Mutating a minibinder against CcmA

The target is the cytochrome c biogenesis heme-transporting ATPase CcmA, from Pseudomonadota.

Target sequence: MRTQEVSVLEAHDLKCVKGSTELFSNVHLELESGEALVVEGSNGSGKTSLLRILCGFNYPADGEITWNGESVEGHDNYQQQISYIGHASGVKLDLTVTENLVFAQRLVGSDRTEAEIKEIIRAVGLFKQRNILTRKLSAGQKRRVALARLQLEERQLWILDEPLTALDKDFVAEFEMVLKNHLEQKGMLIVTTHRELKLPSTLMKKISLSNL

Starting binder: MTAFEKLLQLFKDAYGYFGGDPDIPEDELREFLDRLYGNKFTDEELAQMSDKEIQALVQEALREFRRYRRRNQ

In silico complex, binder last:
Amino acid sequence: MRTQEVSVLEAHDLKCVKGSTELFSNVHLELESGEALVVEGSNGSGKTSLLRILCGFNYPADGEITWNGESVEGHDNYQQQISYIGHASGVKLDLTVTENLVFAQRLVGSDRTEAEIKEIIRAVGLFKQRNILTRKLSAGQKRRVALARLQLEERQLWILDEPLTALDKDFVAEFEMVLKNHLEQKGMLIVTTHRELKLPSTLMKKISLSNL
Amino acid sequence: MTAFEKLLQLFKDAYGYFGGDPDIPEDELREFLDRLYGNKFTDEELAQMSDKEIQALVQEALREFRRYRRRNQ
């Protein structure tokens, strides 16, 4: 069993402006180890912008974000705690499934063995496709390649933008179990989704950008 | 592609991988990378670098780009 540190993510008075349009203001959140935050809102309400601000690469127009009480601005330690899966798949189409994970491993500095990478591929249901170019995969299979990064990286905070889009019901159920296990191991989750997540309600918080 | 252009592509890939804004103009990323490394290395020097050396340049570029974005907000 891996023991995760107890961590707290807080954001206060977040404001996001894109062009001349304010997407949201006065957004507050607190997320602790073992908890999930579901971000709701209509398309264009700023959900993706909020997630990228929380990743630390985009800056809010106002407000602050702290990790364990310290500002996240300019702190490499915070970004090392995050796995980000964006709305676009983020996979390299001209690489095989296996090559995509080896590439990701080099970016994060992970030391996974070949056998460990094969087991990660098997866990997302792509073992038979492991040497197929990602370009040739279905949209749902491409999404599975992107989601395999979560197991490769083993970070505490998962920030997922529409991770369940284009996935069949069987894989959605499997992935919900992965999310549940992550929370049980004191991981943290921030997710956008149009579909109801079947996670324990005592572990979930929600914010709605359309009501702000 | 030149070795610099290959480095730029790797920088773009890494930027997106870690949650960077995909709407950022490519010219901004290119201009930044050229300012950071364009006068430090010739194309021949870049082409002779190992994968590990290139990865280190990309990681440094990500750190420096984040600082650059902060200053220009």

Every structure here, and every gain, loss or tie, is a computed prediction rather than a measurement.

Q: What does G20E do in the loop after the binder's first helix?

A: Predicted affinity falls. The backbone of Gly20 hydrogen-bonds to target Arg52, whereas Glu20 only grazes that residue despite their opposite charges. The binder shifts, losing contacts with target Phe57 and Lys18. This turn may need glycine's small size or flexibility.

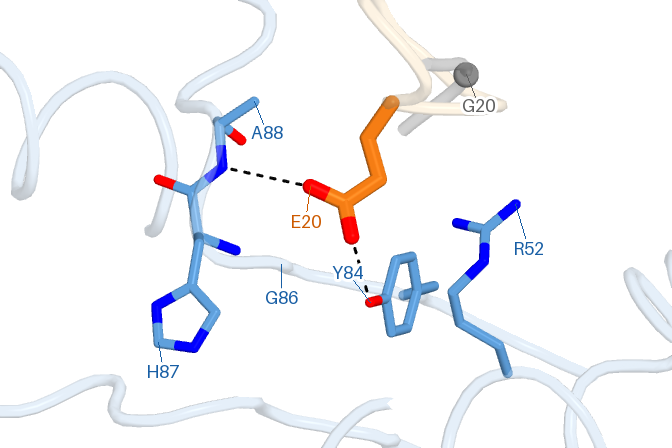
G20E near target Arg52, Tyr84 and His87, with the old binder overlaid on the new pose, the old side chain gray, the new one orange and target residues blue. Here and below, any dashes link polar atoms that lie close in one sampled model; only those that persist from model to model count as bonds in the text.

Q: How does G19Y/R66N/Q73F fare?

A: It underperforms in silico. In the parent, still the starting design, Gly19 hydrogen-bonds to target Arg52, Arg66 bonds to target Gly56 and Tyr59, and Gln73 rests against that tyrosine. The variant cannot be placed reliably on the target, and no single mutation can be blamed.

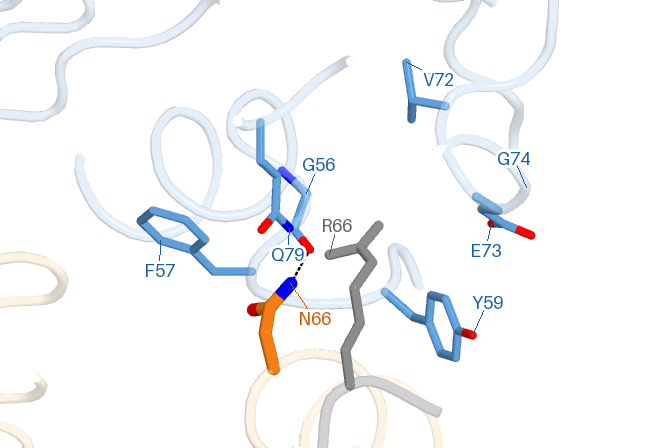
R66N with target Gly56, Phe57, Tyr59 and Gln79.

Q: What about G16L, in the first helix?

A: The modelled interaction gets stronger, and this variant becomes the parent. Gly16 has no lasting contact, and Leu16 only brushes target Tyr84. Elsewhere, binder Asp21 and Phe65 settle against target Arg52 and Phe57 respectively, while a salt bridge to target Lys18 disappears. Leucine suits a helix better than glycine, so the benefit may come from a steadier backbone.

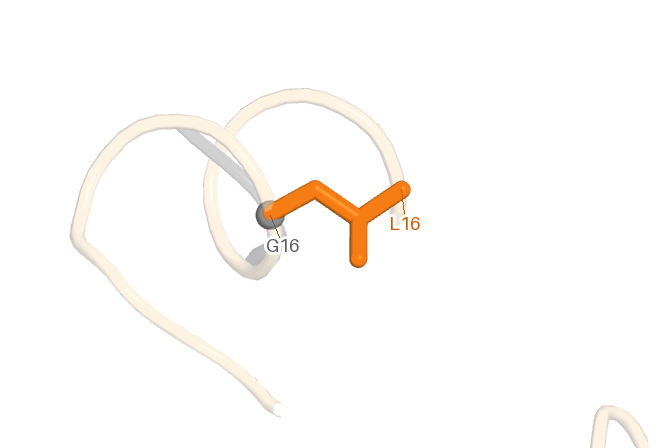
G16L, with no target residue near enough to draw.

Q: What happens with L10M/F65M/R69L, spanning the first and fourth helices?

A: Predicted affinity rises, and all three mutations are carried forward. Leu10 lies against target Phe103, while Met10 reaches target Arg106 and Leu107. Arg69 only skims target Phe57 and Tyr59, but Leu69 sits against the Phe57 ring, a contact that binder position 65 gives up. Nonpolar side chains plausibly suit both patches, though the credit cannot be divided.

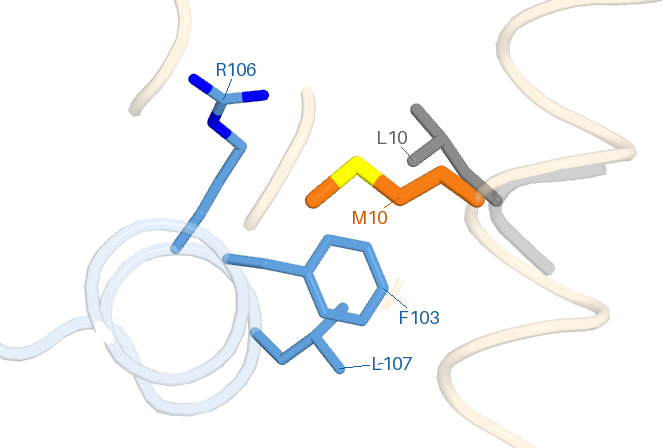
L10M beside target Phe103, Arg106 and Leu107.

Q: What if L69Y puts a ring in the fourth helix?

A: By the model, the variant is less likely to bind, so Leu69 stays. Both side chains meet target Phe57, but with tyrosine, binder Met10 loses target Arg106 and Leu107, and binder Pro22 loses target Arg52. The extra bulk may disturb the fit elsewhere.

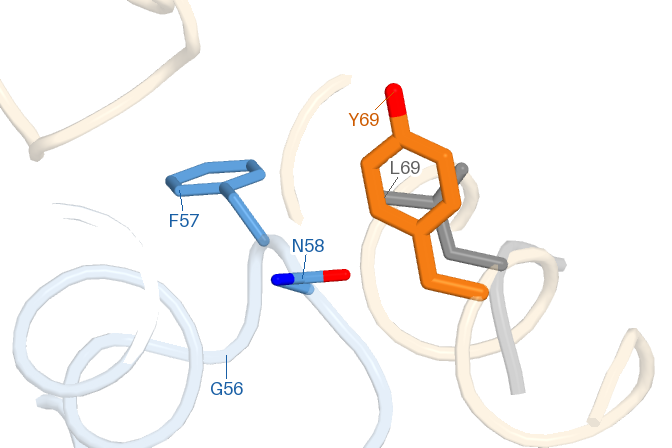
L69Y beside target Gly56, Phe57 and Asn58.

Q: How does F41Y/Q55R/R70K compare with the parent?

A: The modelled interaction gets weaker, and the variant is dropped. Binder loop position 41 has no stable contact either way. In the fourth helix, Gln55 hydrogen-bonds to the backbone of target Leu107, while Arg55 lies along target Leu107, Val108 and Gly109 without that bond. Lys70 adds a salt bridge to target Glu73, which may not make up for the loss.

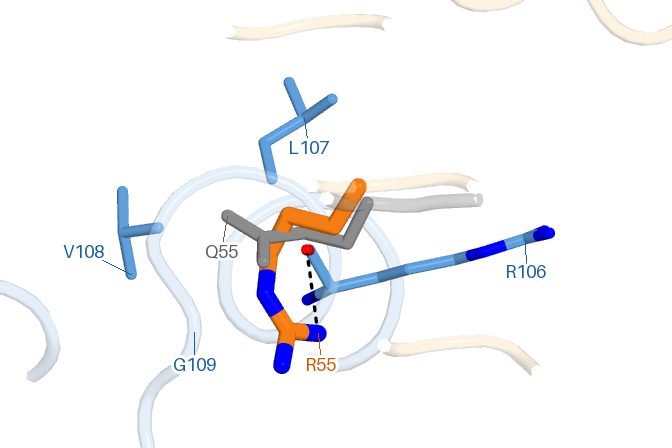
Q55R along target Arg106 to Gly109.

Q: Does N39K, in the second helix, matter?

A: Predicted affinity is about the same, and the parent stays. Neither asparagine nor lysine engages the target from here. Binder Pro22 slips off target Arg52 at no apparent cost.

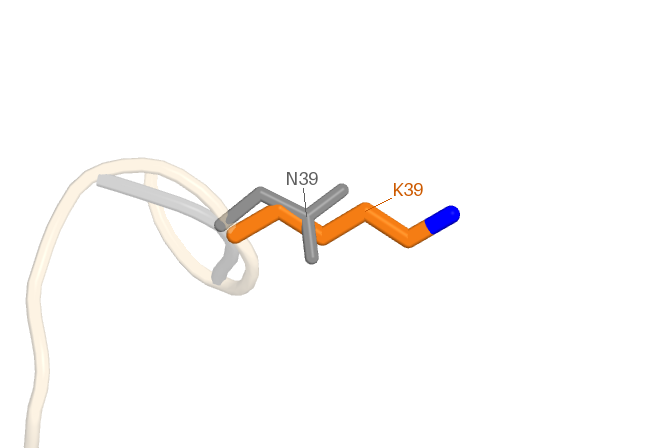
N39K, with no target residue in drawing range.

Q: And R67K, in the fourth helix?

A: It roughly ties with the parent in silico and is not kept. The positive charge is conserved, and neither side chain holds on to the target.

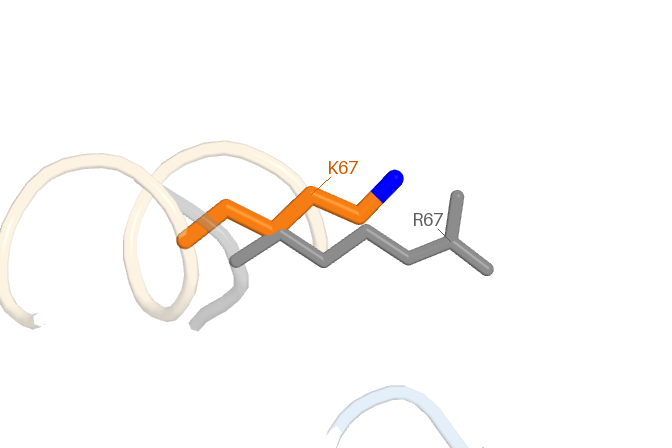
R67K, without any nearby target residue to show.

Q: What does Q55R/R70K do with binder Phe41 left alone?

A: Predicted affinity falls, so the parent is retained. Lys70 again pairs with target Glu73, while Arg55 touches only target Gly109 and lacks glutamine's backbone hydrogen bond. F41Y is therefore not needed for a decline, but the other two mutations remain entangled.

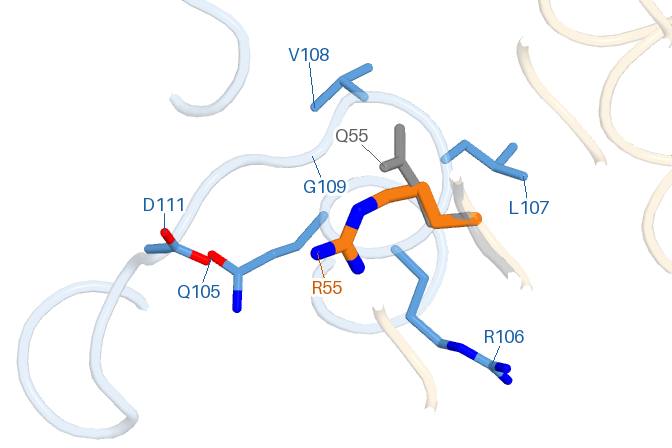
Q55R near target Arg106, Leu107, Val108 and Gly109.

Q: What comes of Y17F/R63M?

A: The variant is far less likely to bind, by the model, and is discarded. In the first helix, Tyr17 hydrogen-bonds to target Arg149 and Glu153. Phe17 keeps much of the packing and bonds to Arg149 through its backbone, but loses Glu153. In the fourth helix, Met63 still touches target Asp76 but cannot form arginine's salt bridge. Both mutations remove polar partners for charged target residues, and either could be costly.

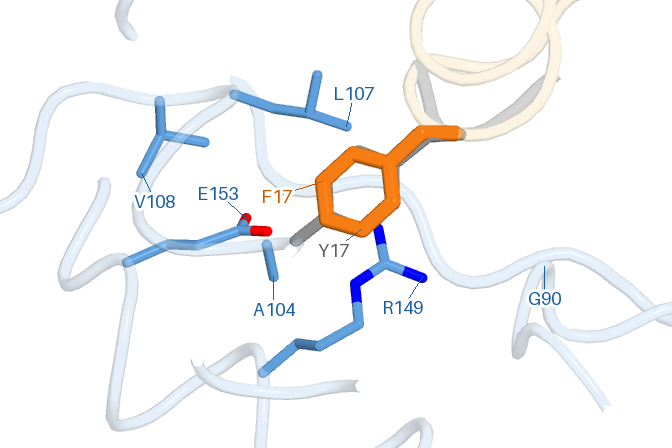
Y17F among target Ala104, Leu107, Arg149 and Glu153.

Q: What if D21N removes a charge from the loop after the first helix?

A: The modelled interaction hardly changes, and Asp21 stays. Both side chains rest against target Arg52, suggesting that the charge matters little in this parent. Binder Pro22 again loses its contact with that arginine.

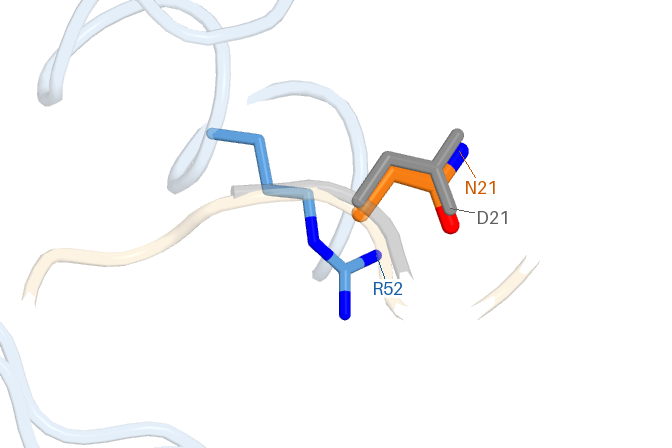
D21N next to target Arg52.

Q: How does G20N/L62F turn out?

A: Predicted affinity falls sharply, and neither mutation is kept. In the parent, Gly20 hydrogen-bonds to target Arg52 and Leu62 leans on target Phe57, but the variant has no dependable binding arrangement. Together with G20E, this hints that position 20 prefers glycine, although crowding by Phe62 could also be responsible.

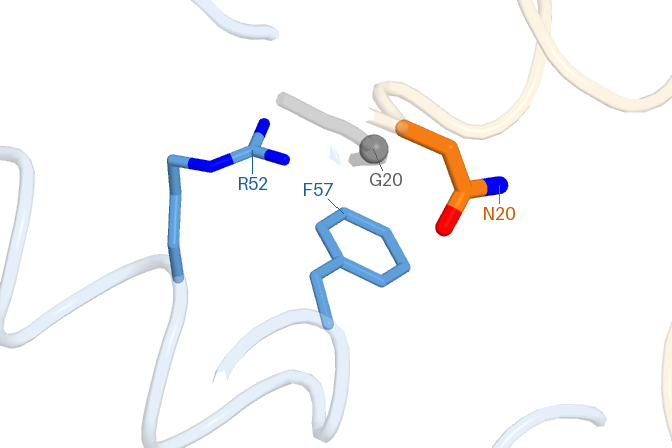
G20N with target Arg52 and Phe57.

Q: What does R66I do on its own?

A: It underperforms by a wide margin in silico, so Arg66 remains. From the fourth helix, the arginine hydrogen-bonds to target Gln79 and the backbone of target Cys55. Isoleucine still touches target Phe57 and Gln79 but makes neither bond, and the salt bridge to target Asp76 passes from binder Arg63 to Arg67. The site seems to favor a long hydrogen-bond donor, which would also fit the earlier variant carrying the shorter Asn66.

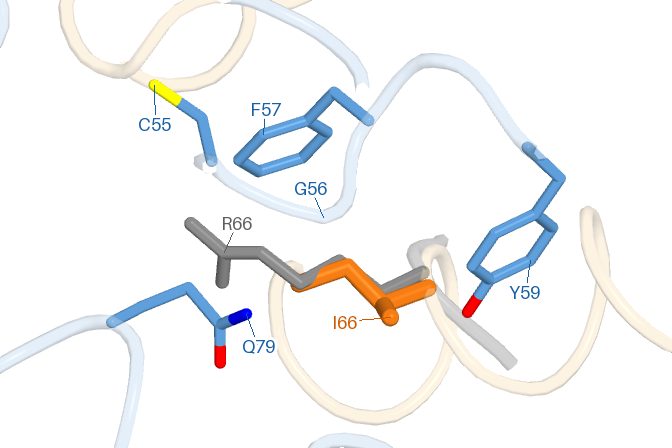
R66I near target Cys55, Phe57 and Gln79.

Q: What about the pairing D13V/Q55R?

A: It outperforms the parent in silico and replaces it. In the first helix, Val13 gives up aspartate's salt bridge to target Lys92, keeps target Phe103 and adds target Leu107. Arg55 now stretches along target Arg106 to Gly109, hydrogen-bonding to the backbone of Arg106 in place of Leu107. Binder Met10 and Ala14 gain contacts with target Phe103 and Leu107 respectively, though binder Tyr17 loses its bond to target Arg149. Since the other Q55R variants lose ground, valine's nonpolar fit may drive the gain or help seat the arginine, but it is never tested alone.

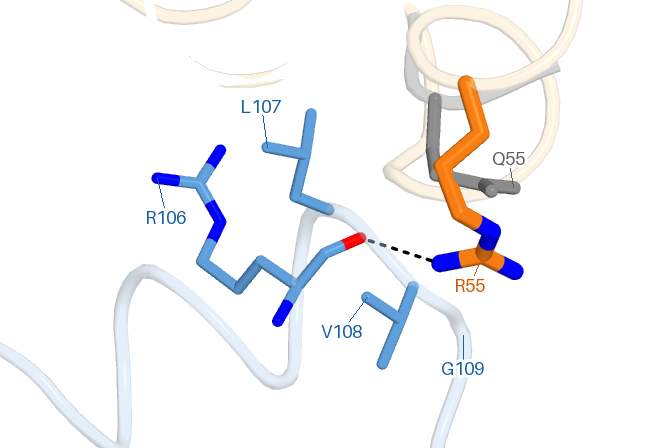
Q55R against target Arg106, Leu107, Val108 and Gly109.

Q: What is the effect of Y15F/R70K?

A: Predicted affinity holds about level, and the parent stays. Phe15 meets target Phe57 as tyrosine does, so the hydroxyl looks dispensable. Lys70, like arginine, lies against target Tyr59 and forms a salt bridge with target Glu73. Binder Gln73 loses a hydrogen bond to the backbone of target Pro60.

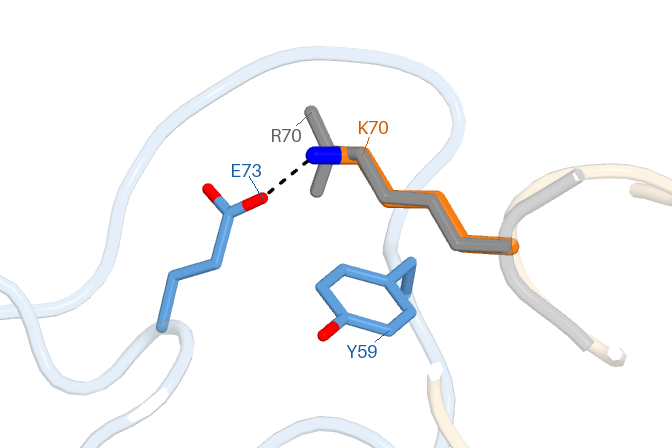
R70K beside target Tyr59 and Glu73.

The best design carries L10M/D13V/G16L/Q55R/F65M/R69L and far outperforms the start in silico, with a confidently predicted interface.

Final binder: MTAFEKLLQMFKVAYLYFGGDPDIPEDELREFLDRLYGNKFTDEELAQMSDKEIRALVQEALREMRRYLRRNQ

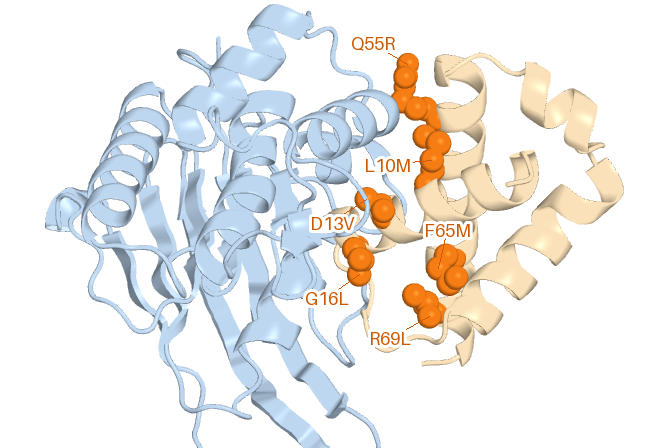
The final complex, with the target pale blue, the binder pale orange and side chains that differ from the start as orange spheres.

The predictions favor a binder that covers two nonpolar patches. Binder Met10, Val13, Ala14 and Tyr17 cover the one formed by target Phe103, Leu107 and Val108. Target Phe57 is surrounded by aromatic side chains at binder positions 15 and 18, along with Leu62, Met65 and Leu69. At binder position 16, leucine is preferred to glycine.

Around those patches, the predictions favor long, positive side chains: binder Arg63 and Arg66 facing target Asp76, and arginine or perhaps lysine at position 70 facing target Glu73. Binder Arg55 is part of a predicted gain only alongside Val13, where it bonds to the target backbone. The model argues against isoleucine at binder position 66, tyrosine at 69, replacing Gly20, and stripping the polar groups from Tyr17 and Arg63 together.